# Varying a minibinder against RecX, step by step

The target was the regulatory protein RecX from an unclassified Candidatus Omnitrophota bacterium, and the binder was a 63-residue minibinder. All structures and binding effects described here came from computation, not from measurement.

The target, possibly a single domain of the protein: MSLDAARDEKIKARDTIFRLLKFRLRSEQEIRTKLKTKKFSDETVNSTVQYFKQLQLIDDRQFAKSWIAARLARPLGINRIRFELKTKGIAEDLIKEQLNAIDDTYSELETVLELGKRRFAKYKNIEPMKAKRRTFEYLSRRGFKTETISKAIRQL

The starting design: MNKYDKKHAKIFVEAFKKAKKRVKEEGGEDEEEVLRLVKEAFANYLIGQLGYKEDDPIFKELD

Co-folded model of the target and the binder:
Amino acid sequence: MSLDAARDEKIKARDTIFRLLKFRLRSEQEIRTKLKTKKFSDETVNSTVQYFKQLQLIDDRQFAKSWIAARLARPLGINRIRFELKTKGIAEDLIKEQLNAIDDTYSELETVLELGKRRFAKYKNIEPMKAKRRTFEYLSRRGFKTETISKAIRQL
Amino acid sequence: MNKYDKKHAKIFVEAFKKAKKRVKEEGGEDEEEVLRLVKEAFANYLIGQLGYKEDDPIFKELD
């Protein structure tokens, strides 16, 4: 590979990452995967990732922090958030750190009670036990703990 | 906007400020272009994903 071709490859790799960052923060694994899919050499991938890490434009701690806040806002349950962060390649100890940093006023039960009431109300035209089952399934898909969902359903 | 949407926006602005400070400290030959791309990325997310209007005071945080 000529020096001009190597310089052009580096420029293209940086442009690829900037286009991704225009839409959201990215984990290091997401960036590495995208560059490999684009067929950049391992040397270009590694040097480009280090460049963006030095600038703190790739930062898995900041990514995880942002991801958790966004998912709590939807809302999604902690089980699903943990799984999503793992899928994004965030280290297990960093996942634990960031999930433990959630404000201690956060209550999964309060979240599930509010969401469950609104969802259950949508099933007013079917029998109550069938409506409770559908509400349970909805809450389970969003990643809330089974014990928490059961407590909330019993209050409907 | 619920409290978690507001917290999400605050975290996002903090990430921007951290990146901007680091880009300025590096002072590379492409500093101005990198700063423009970073600001554009963060502004686009606030508008497109969090529903901020372009004249919202939050955008002063990106200056």

The starting design laid two helices against RecX. Along its first helix, Tyr4, His8 and Ile11 covered the target's stretch from Lys65 to Ala73, Phe12 met target Leu25, and Ala19, Arg22 and Val23 faced target Gln54, Leu55 and Leu57. Its second helix ran past target Phe18 through Leu25, with salt bridges from binder Asp30 to target Arg14 and from binder Glu40 to target Lys22. Each step altered the best design so far, called the parent.

Step 1. Predicted affinity for the Y45V variant went down. In the parent, Tyr45 on the second helix lay against target Phe23 and Arg24. The variant could not be placed reliably, but valine is much shorter and plausibly failed to reach the surface the ring had covered.

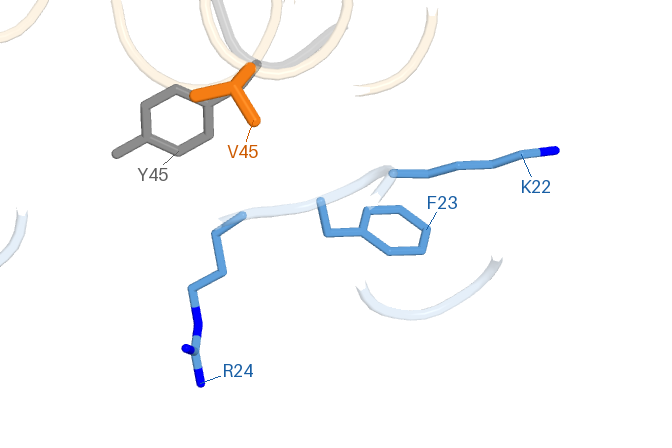
Y45V overlaid on the parent's pose, with the old side chain in gray, the new one in orange, and target Lys22, Phe23 and Arg24 in blue. Only one of the repeated predictions is pictured each time, with dashes for its possible hydrogen bonds; the description keeps to bonds found in a majority of the models.

Step 2. Against the target, Y4F+A19T was predicted to perform worse than the parent. Binder Tyr4, beside target Leu72 and Ala73, lost its hydroxyl, while Ala19, against target Leu57, became branched and more polar. With no trustworthy model of the complex, the cost could not be assigned to either change.

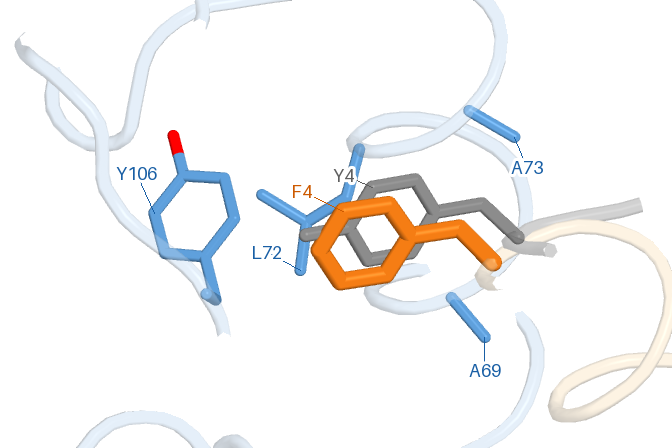
Y4F beside target Ala69, Leu72, Ala73 and Tyr106.

Step 3. For V34M+A41D, binding was expected to deteriorate sharply. Binder Val34 had rested on target Phe18, and Ala41 on target Lys22. The new arrangement was uncertain. Methionine may have crowded its site, or aspartate may have buried a charge where only a methyl group had been.

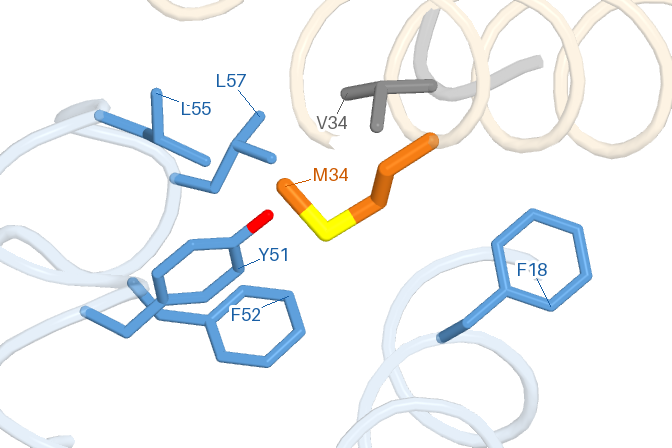
V34M among target Phe18, Tyr51, Leu55 and Leu57.

Step 4. Computed affinity fell with D5N+F42L. Binder Asp5 had only grazed target Ala73, whereas Phe42 sat against target Leu25. That made the lost ring the likelier cause, though the changes were not separated and the variant's placement was unclear.

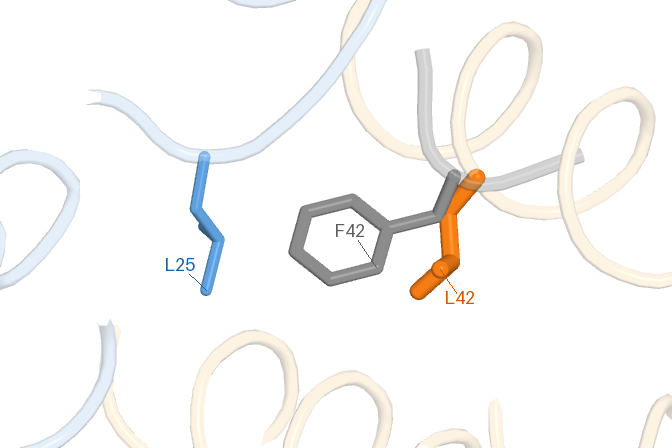
F42L next to target Leu25.

Step 5. K7L+E26L was predicted to perform far better than the parent, and replaced it. Binder Lys7 and Glu26 had hardly reached the target. Now Leu7 settled on target Ala69 and Leu26 on target Tyr51 and Leu55, while the second helix gained contacts with target Lys22 and Phe23. Leucine suits helices and probably extended the nonpolar face toward both ends of this one, but neither change could be credited alone.

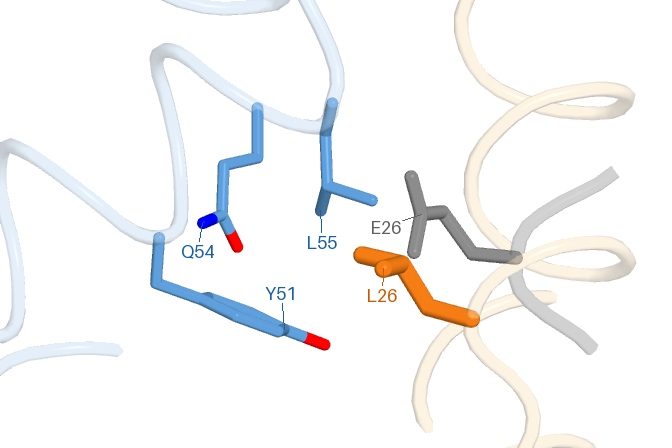
E26L with target Tyr51, Gln54 and Leu55.

Step 6. For K3E, predicted binding deteriorated greatly. Binder Lys3 had formed a salt bridge with target Asp103 and a hydrogen bond with target Thr105. Glutamate kept neither, and its negative charge may also have been repelled by the aspartate.

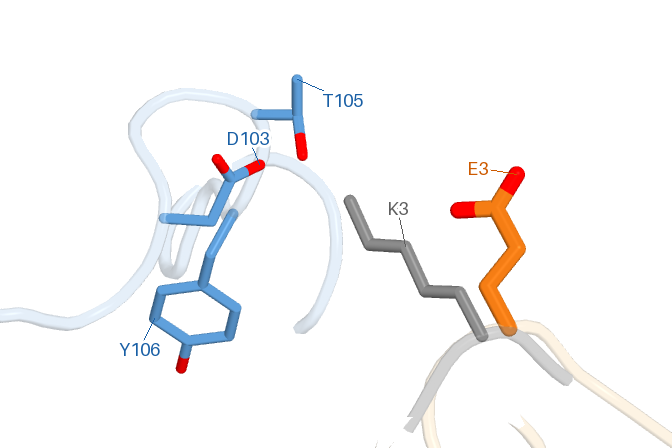
K3E near target Asp103, Thr105 and Tyr106.

Step 7. Predicted affinity for I11E+R22E dropped steeply. Binder Ile11 had lain against target Lys65 and Ser66, and Arg22 along target Leu55 and Gln56. No dependable pose emerged. Glutamate is costly to shield from water, which could have hurt at either site.

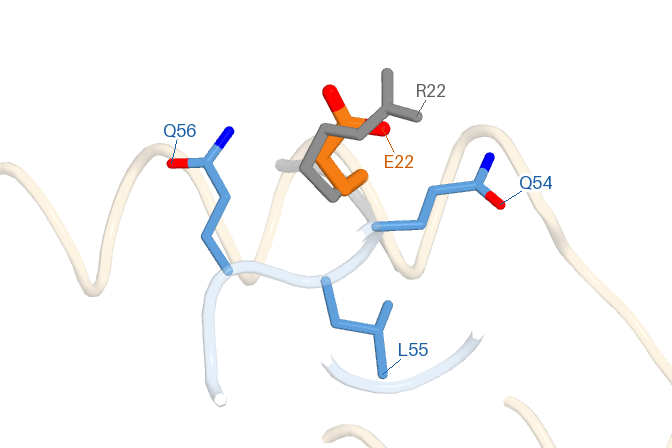
R22E alongside target Gln54, Leu55 and Gln56.

Step 8. Against the target, V34T did worse than the parent in the predictions. Binder Val34 had only brushed the target in this parent, and threonine added a hydrogen bond to target Tyr51. However, the salt bridge from binder Asp30 to target Arg14 disappeared, so the new bond may not have repaid what it disturbed.

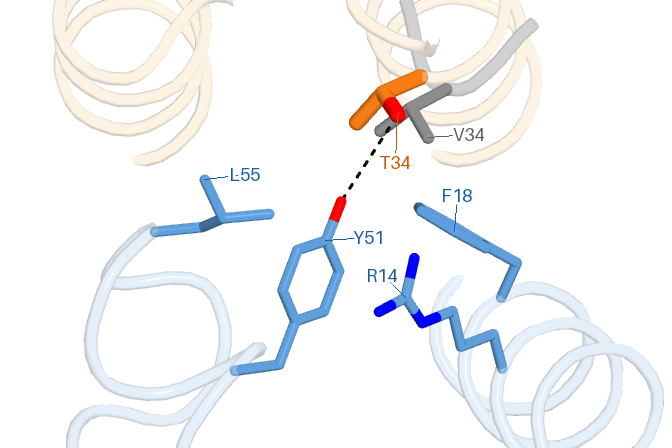
V34T among target Arg14, Phe18, Tyr51 and Leu55.

Step 9. With E29R, binding was expected to stay about the same, and the parent was kept. Glu29, in a binder loop, had formed a salt bridge with target Arg7, whereas the arginine found no lasting partner. Binder Phe12 picked up target Arg24. Either that compensated, or the loop's bridge was worth little.

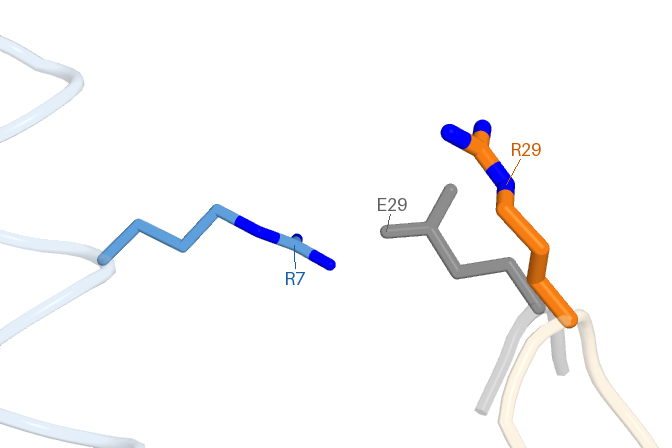
E29R near target Arg7.

Step 10. Computed affinity for K3T went far down. Threonine lost binder Lys3's links to target Asp103 and Thr105, and binder Leu7 slipped off target Ala69. Since a neutral replacement was also very costly, losing the lysine probably explained much of step 6, even without repulsion.

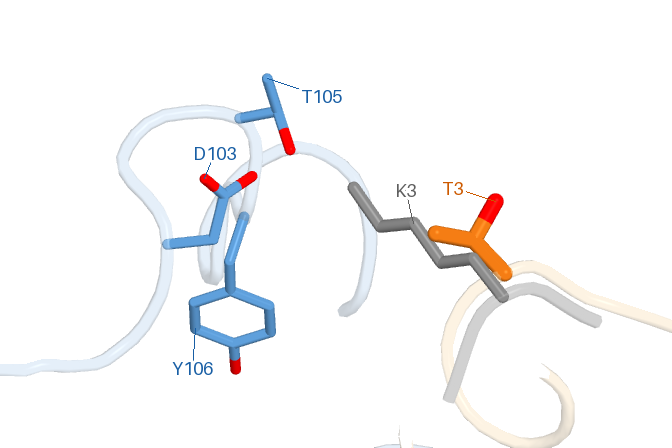
K3T with target Asp103, Thr105 and Tyr106.

Step 11. Y4W was predicted to perform on par with the parent and was not carried forward. Tryptophan kept the tyrosine's contacts with target Leu72 and Ala73 and also reached target Tyr106. The site apparently had room for a larger ring without rewarding it.

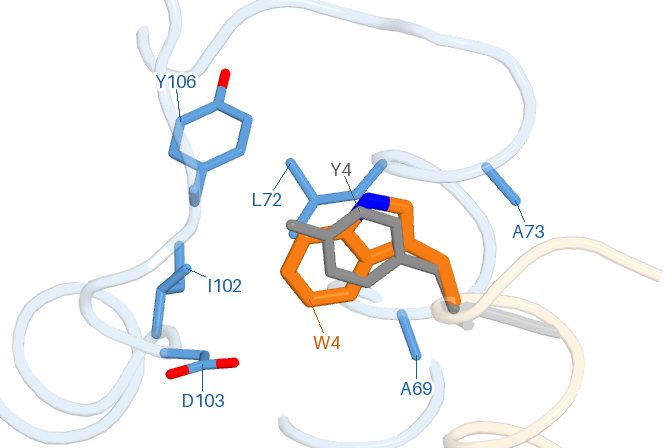
Y4W beside target Leu72, Ala73 and Tyr106.

Step 12. For A41S+Q49I, modelled binding deteriorated. Serine sat on target Leu21 and Lys22 as alanine had, but isoleucine scarcely reached target Phe23, where glutamine had rested. Binder Asn44 and Tyr45 also stopped packing against target Lys22. Either a hydroxyl in a snug spot or a branched side chain at position 49 could have loosened the second helix.

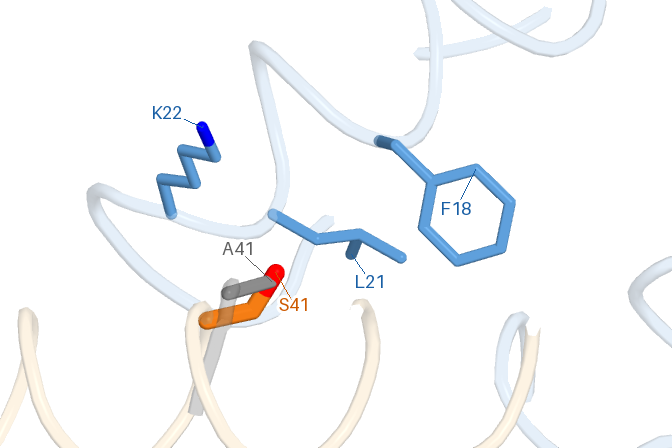
A41S facing target Phe18, Leu21 and Lys22.

Step 13. Predicted affinity for L37W declined. Both side chains lay on target Phe18, but with tryptophan, binder Asn44, Tyr45 and Gln49 lost packing against target Lys22 and Phe23. The extra bulk may have levered the rest of the helix away.

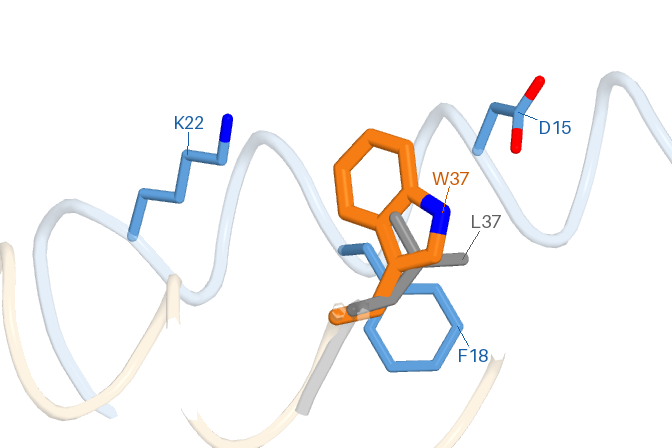
L37W with target Asp15, Phe18 and Lys22.

Step 14. R22T+Q49W was computed to perform far worse than the parent. Threonine kept the arginine's contact with target Leu55 but not Gln56, and tryptophan met target Arg24 instead of Phe23. Binder Leu7, Val23 and Asn44 all lost contacts, suggesting a wider shift that either change might have caused.

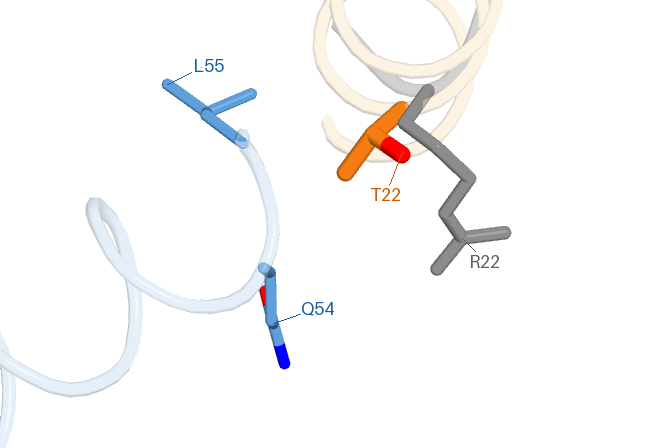
R22T near target Gln54 and Leu55, with the parent overlaid on the variant's pose.

Step 15. For R22L+A41R, binding was expected to weaken severely. Binder Arg22 had stretched along target Leu55 and Gln56, and Ala41 was tucked against target Leu21 and Lys22. The variant's position remained doubtful. A long, positive arginine seemed a poor fit for the alanine's space, though the leucine may have contributed.

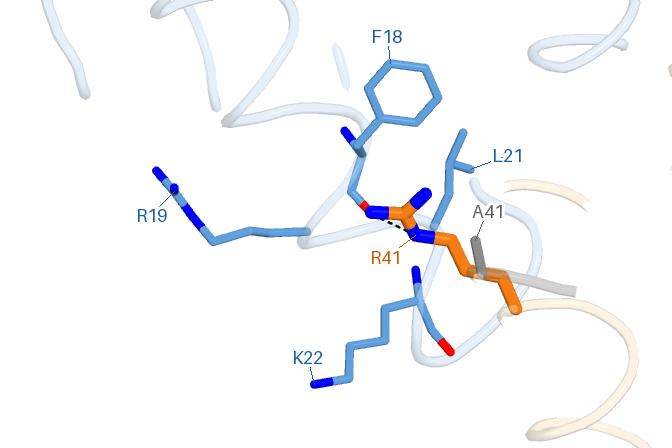
A41R among target Phe18, Arg19, Leu21 and Lys22.

Step 16. Predicted affinity for F12L rose greatly, making it the new parent. Leucine touched target Leu25 just as phenylalanine had, and the differences lay elsewhere. Binder His8, Val38 and Phe42 gained packing on target Ala69, Leu57 and Leu25 respectively, although His8 lost its hydrogen bond to target Ser66 and Tyr45 its packing on target Lys22. The smaller side chain may have let both helices seat better.

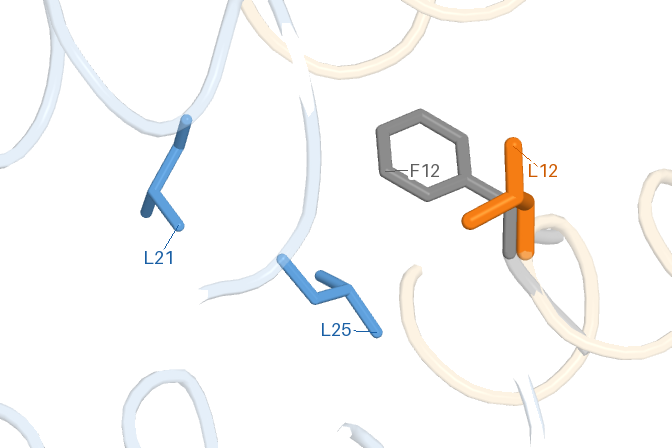
F12L next to target Leu21 and Leu25.

Step 17. Against the target, H8W+A19L was predicted to fare far worse than the parent. Binder His8 had fitted against target Ser66, Ala69 and Ala70, and Ala19 against target Leu57. Both replacements added bulk, so crowding was plausible, but there was no reliable structure to confirm it.

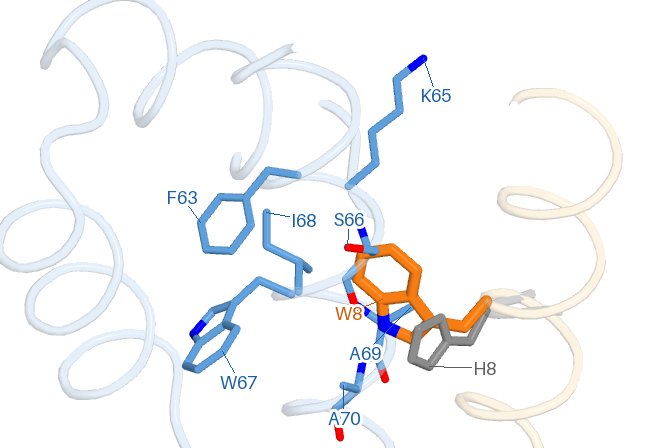
H8W overlaid on the parent's pose, near target Ser66, Ala69 and Ala70.

Step 18. For N2D+K18A, predicted binding persisted roughly unchanged, and the parent stayed. Aspartate still touched target Ala73 but lacked the asparagine's hydrogen bond to its backbone. Binder position 18 only skimmed target Gln56 and Gln62 before and after. Both positions appeared to be peripheral.

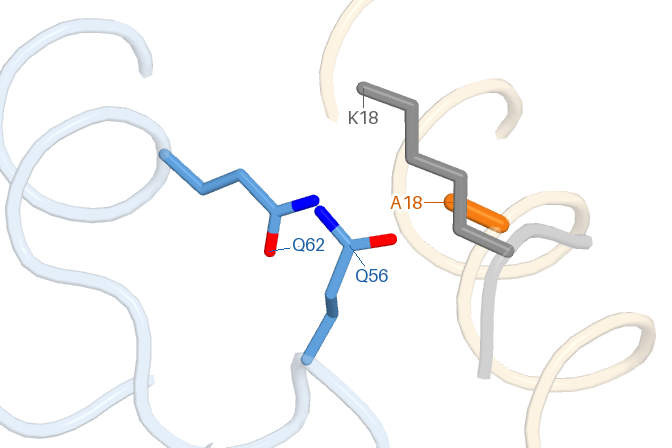
K18A near target Gln56 and Gln62.

The best design overall came from step 16. It carried K7L+F12L+E26L and was predicted to bind far better than the start, with a confidently modelled interface.

Its sequence: MNKYDKLHAKILVEAFKKAKKRVKELGGEDEEEVLRLVKEAFANYLIGQLGYKEDDPIFKELD

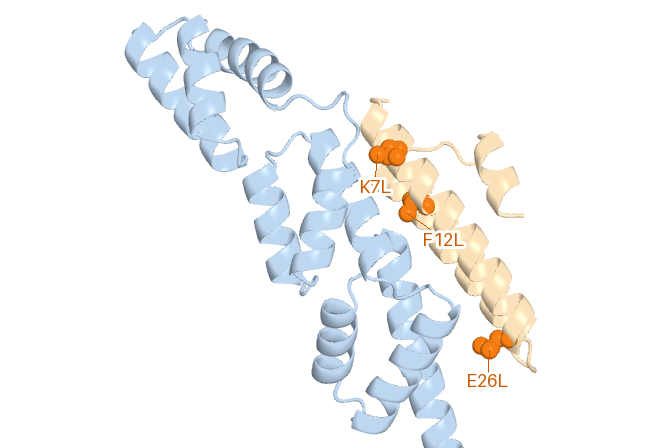
The final complex, with the target in pale blue, the binder in pale orange, and the side chains changed by K7L+F12L+E26L as orange spheres.

For this target, the predictions favored a long, largely nonpolar face on the binder's first helix. Leu7 and Leu26, tested as a pair, covered target Ala69 and Leu55, and leucine suited position 12 better than phenylalanine against target Leu25. Binder position 3 called for lysine near target Asp103 and Thr105, while position 4 accepted tyrosine or tryptophan. Binder His8, Ile11, Ala19 and Arg22 were best retained, although they were only changed in pairs.

On the second helix, the predictions favored valine over threonine at position 34, Leu37 on target Phe18, and Tyr45 across target Phe23 and Arg24. Paired changes also supported keeping the small Ala41, along with Phe42 and Gln49. The things to avoid were extra bulk or charge at snug positions, shortening Tyr45, and removing Lys3. An added contact alone was no guarantee of better predicted binding, which seemed to depend on both helices sitting well together.